Edits to a nanobody designed against a UPF0758 domain-containing protein

The starting design is a 116-residue nanobody (VHH), modelled with its CDR2 against a helix of the target and its CDR3 across two neighbouring loops. The target is a UPF0758 domain-containing protein from Deltaproteobacteria bacterium RBG_13_52_11, and the sequence shown may be one domain of it. Every structure and outcome here reflects a computed view of the interface rather than an experiment.

Target sequence: MDTAPGQRWRHPGGKLRELGPKNLSDAELLAILISAGIKGKPAEKIAEEILARFGSFKGMVNQPLKKFLEIKGLGAVKIHRIAAAFEIARRMGGRQ

Starting nanobody: EVQLQASGGGLVQAGGSLRLSCAASRSTFRINTMGWYRQAPGKQRELVASISRGGYTYYPDSVKGRFAISRDNAENTVYLQMNSLKPEDTAVYYCNTTTETGREFWGQGTQVTVSS

Structure prediction before any mutation:
């Protein structure tokens, strides 16, 4: 059994629903943006590698696309989702 | 708050080795990523090595194959083994932790000087 009785989540999306977004780690937030992993590598593992490569969300800013593509499981669609989320955040914080 | 104590720096001849260590104080924050950065005079701070909770490691090409990062989760301690040191590795080395919610904590730094 992968999940104990009474546990409601196995993935970051379920954790978000149960506990709200403020209770998610940065890796879990990225995993939700990535949506799905690849064979043998769940989205949360891809997210951990992104954060280890760049240090933090702040460290991901202005990084060349080439560096993201070096992470296995991170293709154009997933990178575009991350880029869109970061642009939304930039507009919310930098609009004036 | 997480306090970081870094040690192991010093003066070494080119080709030599040093081992850095960094202990993080206990806190209520769950540590996600631990790493080492360095900054030489007149240069930007750069990531040298990082390790995730799951054991994934990253190294830039400049140190890959020469440096090895490891962590002891029971002691909240991260280590950097630096081999085949070059004069260009001379810098202040800073350890860093990032919590699961993106809070960053930095150590005070330790000087590494590699003489030719």
């Amino acid at each position: 059994m992968d999940t104990a009785p009474g546990q409601r989540w196995r993935h970051p999306g379920g954790k978000l629903r149960e506990l709200g977004p403020k209770n998610l780690s940065d890796a879990e937030l990225l995993a939700i943006l990535i949506s799905a992993g690849i064979k043998g590598k769940p989205a949360e593992k891809i997210a951990e590698e992104i954060l280890a490569r760049f240090g933090s969300f702040k460290g991901m800013v202005n990084q060349p696309l080439k560096k993201f593509l070096e992470i296995k499981g991170l293709g154009a669609v997933k990178i575009h989702r991350i880029a869109a989320a970061f642009e939304i955040a930039r507009r919310m914080g930098g609009r004036q | 708050e997480v306090q970081l104590q870094a040690s192991g720096g010093g003066l070494v001849q080119a080709g030599g080795s040093l081992r850095l260590s960094c202990a993080a104080s206990r806190s209520t924050f769950r540590i996600n990523t631990m790493g080492w950065y360095r900054q030489a005079p007149g240069k930007q701070r750069e990531l040298v090595a990082s390790i995730s909770r799951g054991g994934y490691t990253y190294y830039p090409d400049s140190v890959k194959g020469r440096f090895a990062i490891s962590r002891d989760n029971a002691e909240n301690t991260v280590y950097l083994q630096m081999n085949s040191l070059k004069p260009e590795d001379t810098a202040v080395y800073y350890c860093n932790t990032t919590t699961e919610t993106g809070r960053e904590f930095w150590g005070q730094g330790t000087q590494v000087t590699v003489s030719s």

Residues are numbered sequentially along each chain, not by an antibody scheme. Target residues are always labelled as such, and all others belong to the nanobody. In CDR2, S50 hydrogen-bonds to the backbone of target A52, Y56 lies against target E49 and A52, and Y58 rests on target R53. In CDR3, T98 hydrogen-bonds to the backbone of target G55, and E104 to target S56. E100 lies against target S25, and the backbones of E100 and G102 both hydrogen-bond to target D26. Each design is made from, and compared with, the parent sequence, meaning the best one found up to that point.

(1) S50->Y/Y58->W enlarges two CDR2 residues, the serine bonded to the backbone of target A52 and the tyrosine resting on target R53. The pair is predicted to diminish binding. The nanobody cannot be placed reliably, so its new contacts are unknown. A tyrosine may not fit where serine approaches the target backbone so closely, but this design does not separate the two edits.

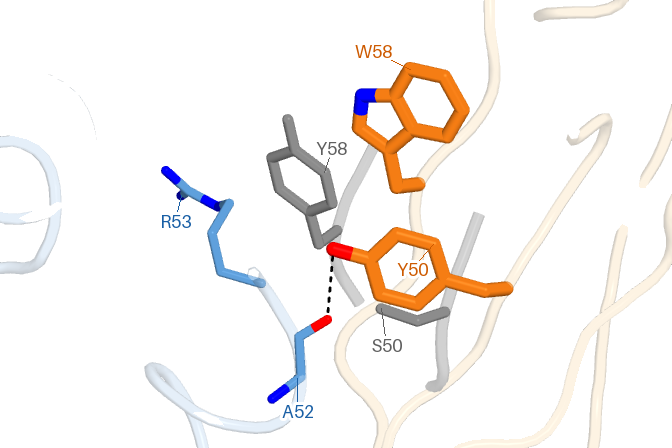
S50->Y/Y58->W beside target A52 and R53, with old side chains in gray, new ones in orange and target residues in blue. In every panel, a dashed line is a polar contact in that particular model; some don't hold up in repeat predictions, and the text doesn't count them.

(2) Y56->K/T98->N replaces the CDR2 ring that covers target E49 and A52, along with the CDR3 threonine bonded to the backbone of target G55. This combination is predicted to be deleterious, and no dependable pose emerges. Lysine could in principle pair with target E49, but it would also bring positive charge near target K45. Either edit could be responsible.

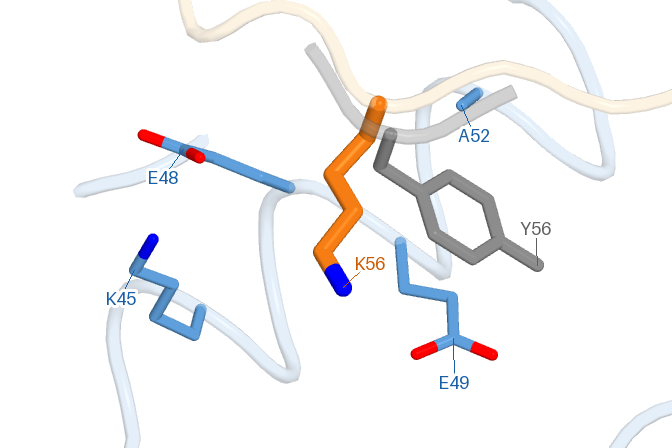
Y56->K with target K45, E48, E49 and A52.

(3) In N32->E/Y58->W, the original CDR1 asparagine only grazes target L51, while the CDR2 tyrosine lies on target R53. Together the edits are predicted to boost binding, and both enter the parent sequence. W58 keeps the contact with target R53, whereas E32 sits near the like charge of target E48. A broader ring against arginine is the more plausible source of the gain, although neither edit is tested alone. The presence of W58 here also casts suspicion on Y50 in design 1.

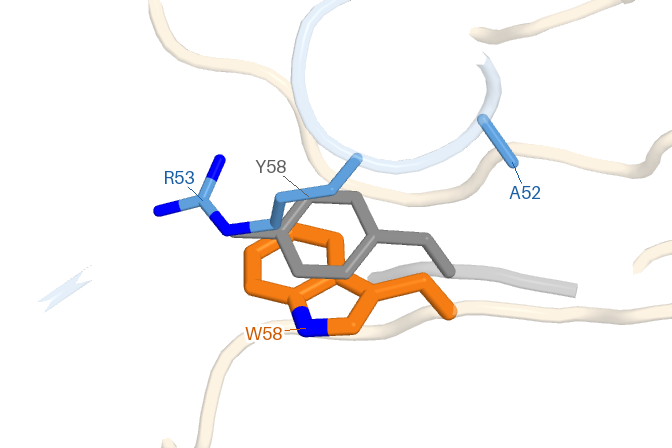
Y58->W with target A52 and R53.

(4) S50->Q/E100->L alters both main binding loops. S50 bonds to the backbone of target A52, and E100 lies on target S25 while pairing backbone to backbone with target D26. The design is predicted to diminish binding sharply and yields no trustworthy pose. Glutamine may be too long for position 50, or leucine may suit the polar surface around target S25 poorly.

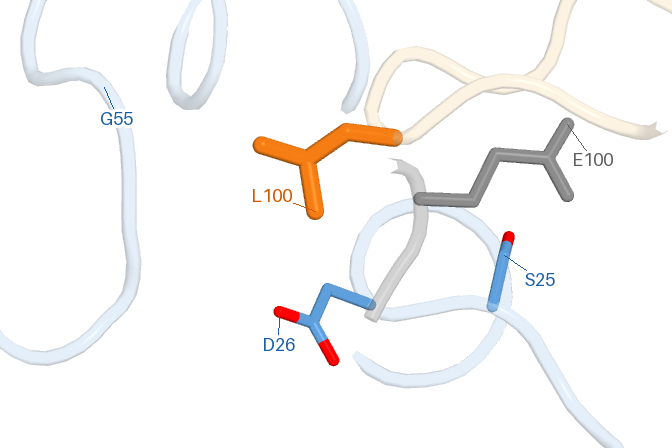
E100->L with target S25, D26 and G55.

(5) Y56->S removes a CDR2 ring that, in the current parent sequence, leans on target E49. The edit is predicted to be neutral and is not kept. Serine still contacts target E49 and adds a hydrogen bond to target K45, while in CDR3 the bond from E104 to target S56 disappears. The new polar contact may roughly offset what is lost.

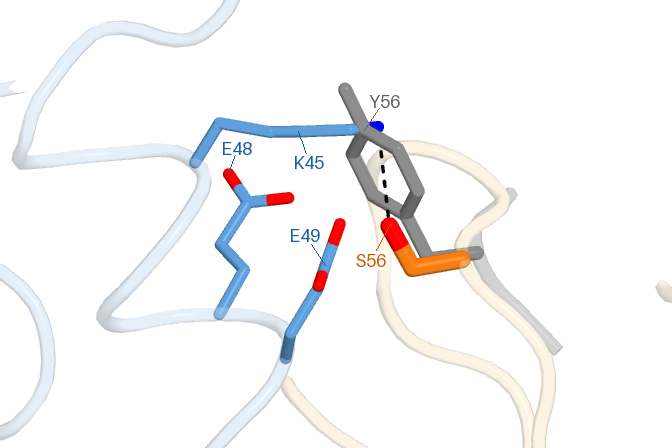
Y56->S with target K45, E48 and E49.

(6) T98->V exchanges a hydroxyl for a methyl group in CDR3, where threonine bonds to the backbone of target G55 and lies against target S56. The exchange is predicted to be beneficial, so V98 is carried forward. Valine cannot make the side-chain hydrogen bond and only brushes those two residues, so the contacts do not explain the gain. One possibility is that a nonpolar group of the same size costs less to shield from water.

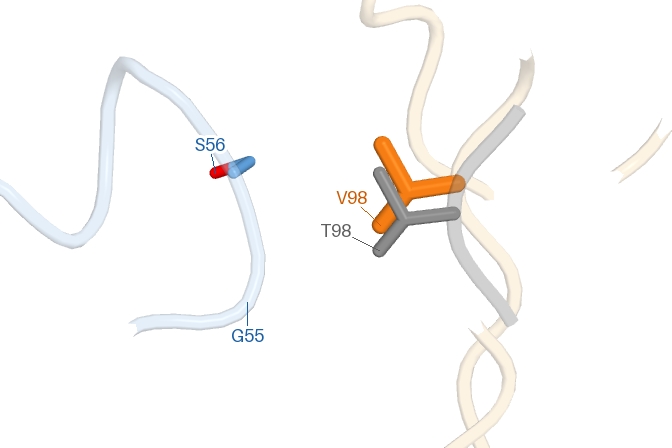
T98->V with target G55 and S56.

(7) S52->N/Y56->D changes two CDR2 residues facing the target helix. S52 touches and hydrogen-bonds to target E48, and Y56 covers target E49 and A52. The result is predicted to be strongly deleterious, with no reliable placement of the nanobody. Repulsion between aspartate and the two target glutamates is a reasonable explanation, though the asparagine may contribute.

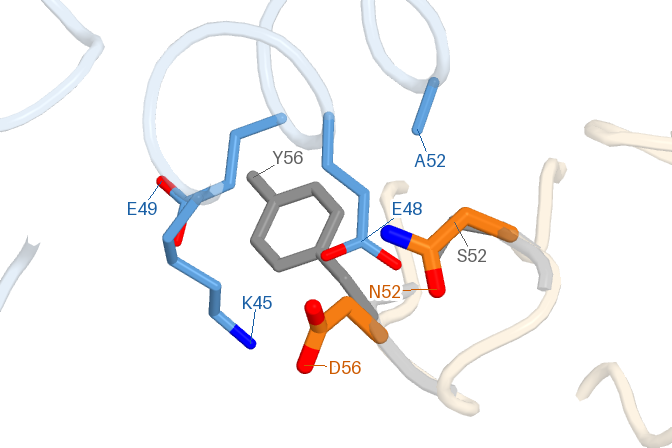
S52->N/Y56->D laid onto the pose of the parent sequence, with target K45, E48, E49 and A52.

(8) Y56->M puts a flexible, nonpolar chain in place of the ring over target E49 and A52. This edit is predicted to diminish binding. Methionine retains the contact with target E49 but loses the one with target A52. It probably offers neither the flat surface of tyrosine nor the compensating hydrogen bond that serine makes.

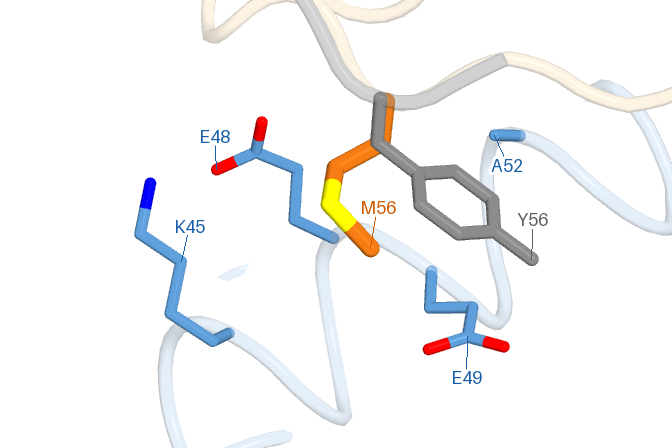
Y56->M with target K45, E48, E49 and A52.

(9) G54->R adds a long, positive side chain to a CDR2 glycine whose backbone hydrogen-bonds to target E48. Binding is predicted to be essentially unchanged, and the parent sequence stands. Arginine lies against target E48 and forms a salt bridge with it, but the backbone bond is gone. One favorable interaction appears to have been traded for another.

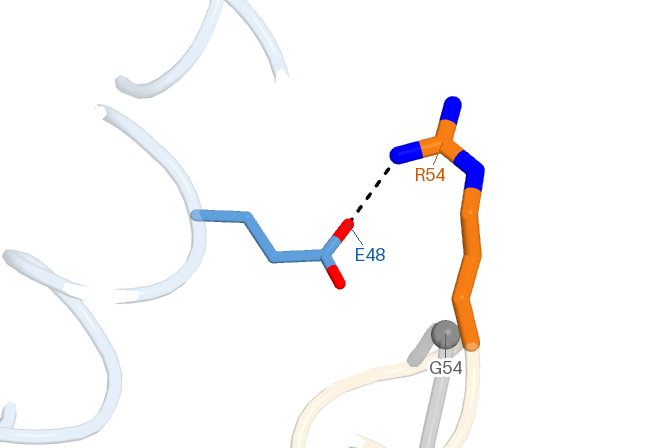
G54->R with target E48.

(10) T33->S/V98->I trims a CDR1 residue that lightly touches target L51, A52 and G55, and extends the CDR3 valine that skims target G55 and S56. These edits are predicted to diminish binding greatly. S33 has no consistent contact with the target, while I98 presses against target G55. Although each edit changes the side chain by only one carbon, both residues start near the same target glycine, which suggests that the fit there is sensitive to size.

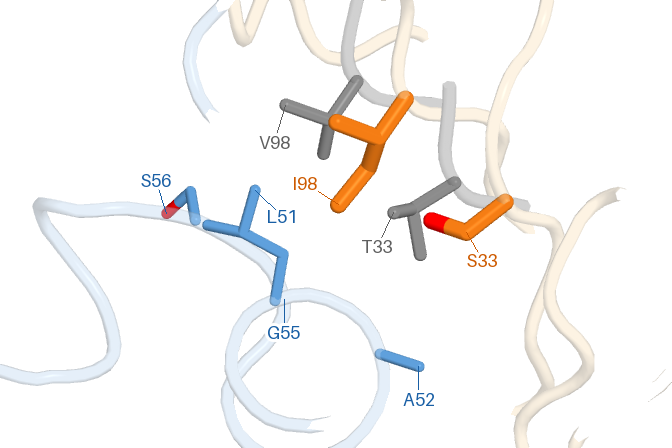
T33->S/V98->I with target L51, A52, G55 and S56.

(11) G55->H/T101->N involves two peripheral positions. The nanobody's G55, in CDR2, has no lasting contact with the target, and T101 in CDR3 just reaches target L24 and D26. The pair is predicted to be neutral and is set aside. Histidine likewise finds no steady partner, asparagine grazes target D26, and the backbone of G102 loses its bond to that residue. Both side chains probably contribute little to the interface.

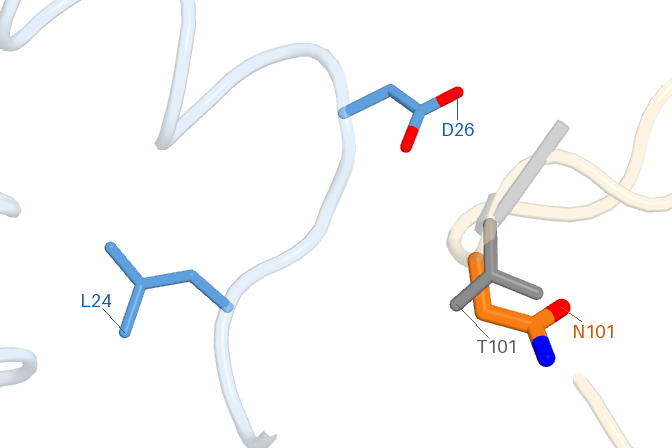
T101->N with target L24 and D26.

(12) V98->I is now made alone, at the valine in light contact with target G55 and S56. It is predicted to be deleterious. Isoleucine again sits more firmly on target G55, so the closer contact may amount to crowding of the target loop. The loss is smaller than in design 10, implying that T33->S adds a cost of its own, at least alongside I98.

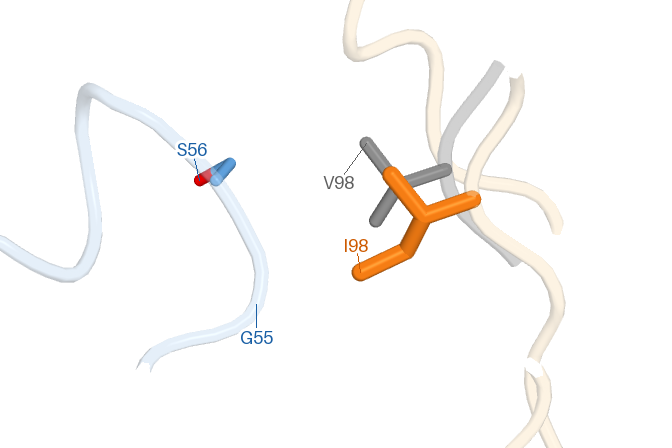
V98->I with target G55 and S56.

(13) Y56->R introduces a positive charge where tyrosine lies on target E49 and A52. Arginine here is predicted to diminish binding. It contacts target K45 and E49, and its charge comes close to those of target K41 and K45. Repulsion from these lysines likely outweighs attraction to the glutamate, which would also fit the lysine in design 2.

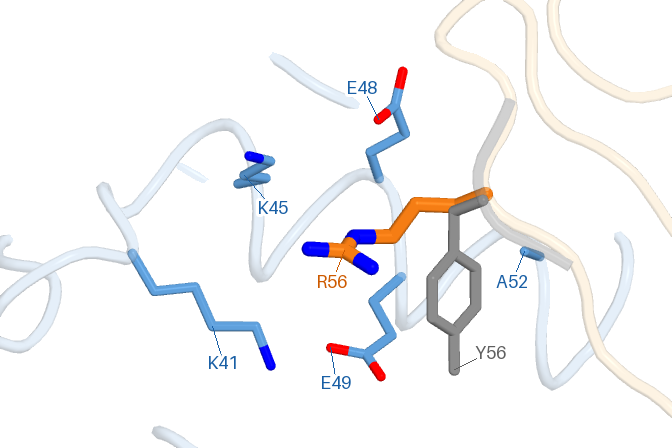
Y56->R with target K41, K45, E48, E49 and A52.

(14) G54->L places a branched, nonpolar side chain on the CDR2 glycine that bonds through its backbone to target E48. The change is predicted to be deleterious. Leucine preserves that bond and also lies against target E48, so no lost contact accounts for the result. It may screen the glutamate from water without supplying a countercharge, as arginine does in design 9.

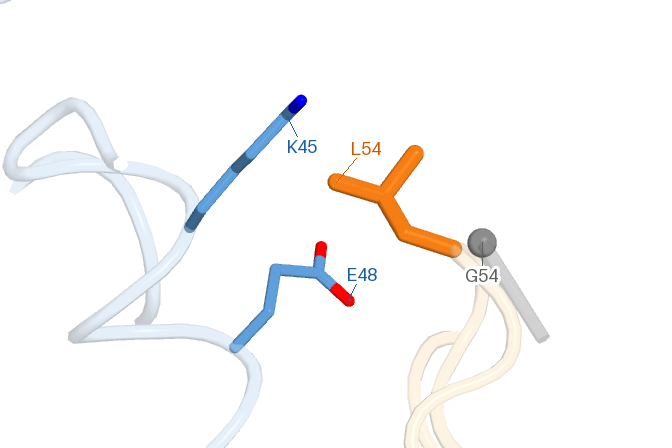
G54->L with target K45 and E48.

(15) Y56->F removes only the hydroxyl from the ring over target E49 and A52. This is predicted to leave binding about the same, and tyrosine stays in the parent sequence. Phenylalanine makes both of the same contacts, suggesting that the ring supplies most of what tyrosine contributes.

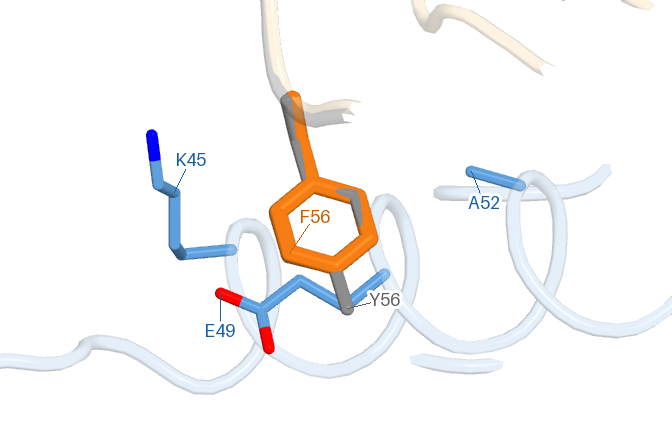
Y56->F with target K45, E49 and A52.

(16) T33->W/G55->Y installs aromatic residues in CDR1 and CDR2. T33 is in slight contact with target L51, A52 and G55, whereas the nanobody's own G55 has no steady partner. The design is predicted to be highly deleterious, and its pose is too uncertain to assign contacts. Because position 55 accepts histidine in design 11, tryptophan crowding the target from position 33 is the likelier cause, though it is not isolated.

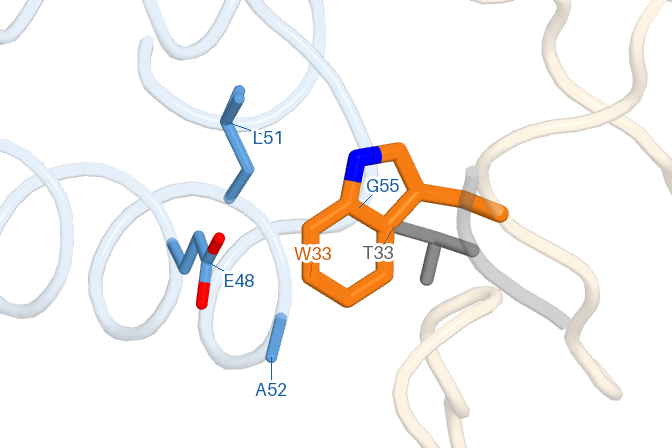
T33->W with target E48, L51, A52 and G55.

(17) S52->R lengthens and charges the CDR2 residue that touches and hydrogen-bonds to target E48. The edit is predicted to boost binding and joins the parent sequence. Arginine forms a salt bridge with target E48 and lies along target L51 and A52, while W58 gains a contact with target A52. The benefit plausibly comes from using the whole side chain, with the charged tip meeting the glutamate and the hydrocarbon stem covering the nonpolar part of the helix.

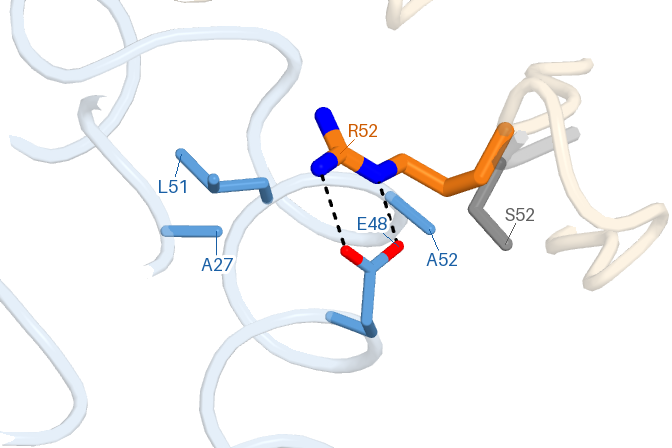
S52->R with target A27, E48, L51 and A52.

(18) R52->T substitutes a short, hydroxyl-bearing residue for the arginine that pairs with target E48 and covers target L51 and A52. Threonine is predicted to diminish binding, so R52 remains. T52 hydrogen-bonds to target E48 and touches target E48 and A52, but the salt bridge and the contact with target L51 are lost. E104 also ceases to rest against target S56. This supports the inference that charge and reach are useful at position 52.

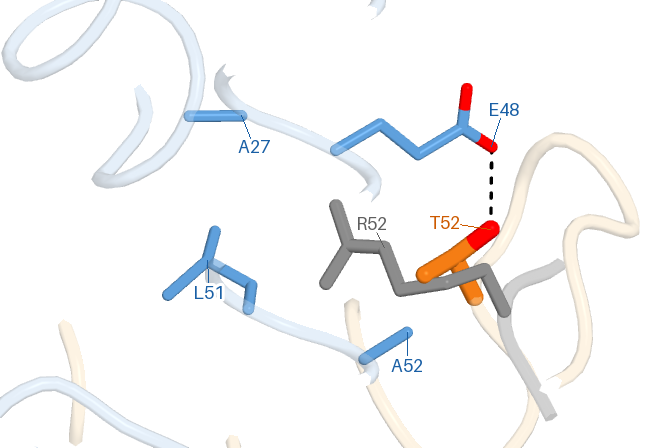
R52->T with target A27, E48, L51 and A52.

The best sequence overall is design 17, which carries N32->E/S52->R/Y58->W/T98->V. Together these edits are predicted to boost binding greatly over the starting design, although confidence in the modelled interface is only moderate.

Final nanobody: EVQLQASGGGLVQAGGSLRLSCAASRSTFRIETMGWYRQAPGKQRELVASIRRGGYTWYPDSVKGRFAISRDNAENTVYLQMNSLKPEDTAVYYCNTVTETGREFWGQGTQVTVSS

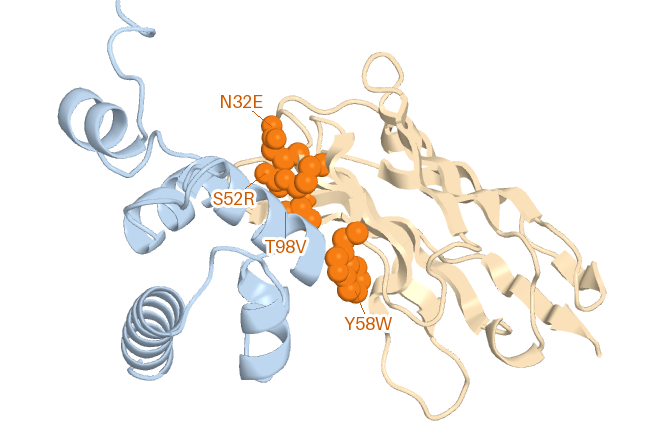
The whole final complex, with the target in pale blue, the nanobody in pale orange and the side chains that differ from the start as orange spheres.

Against this target, the predictions favor a CDR2 that covers the helix from target E48 to R53. Arginine is the preferred residue of those tried at position 52, where it combines a salt bridge to target E48 with nonpolar contact. Position 56 suits tyrosine or phenylalanine over target E49 and A52, with serine tolerated in an earlier parent sequence. Tryptophan at position 58 lies on target A52 and R53, although its benefit is not separated from that of E32. Position 50 is probably best left as serine, since both designs that enlarge it, each with a second edit, lose predicted binding.

Around the target loops, the predictions favor compact side chains, with valine at position 98 and threonine retained at position 33. The rest of the CDR3 contact comes from E100 on target S25, backbone bonds from E100 and G102 to target D26, and E104 on target S56. The predictions argue against isoleucine at position 98, leucine at position 54, and methionine or arginine at position 56. Paired edits also caution, less conclusively, against bulk at position 33 and against lysine or aspartate at position 56, where the target presents acidic and basic residues side by side.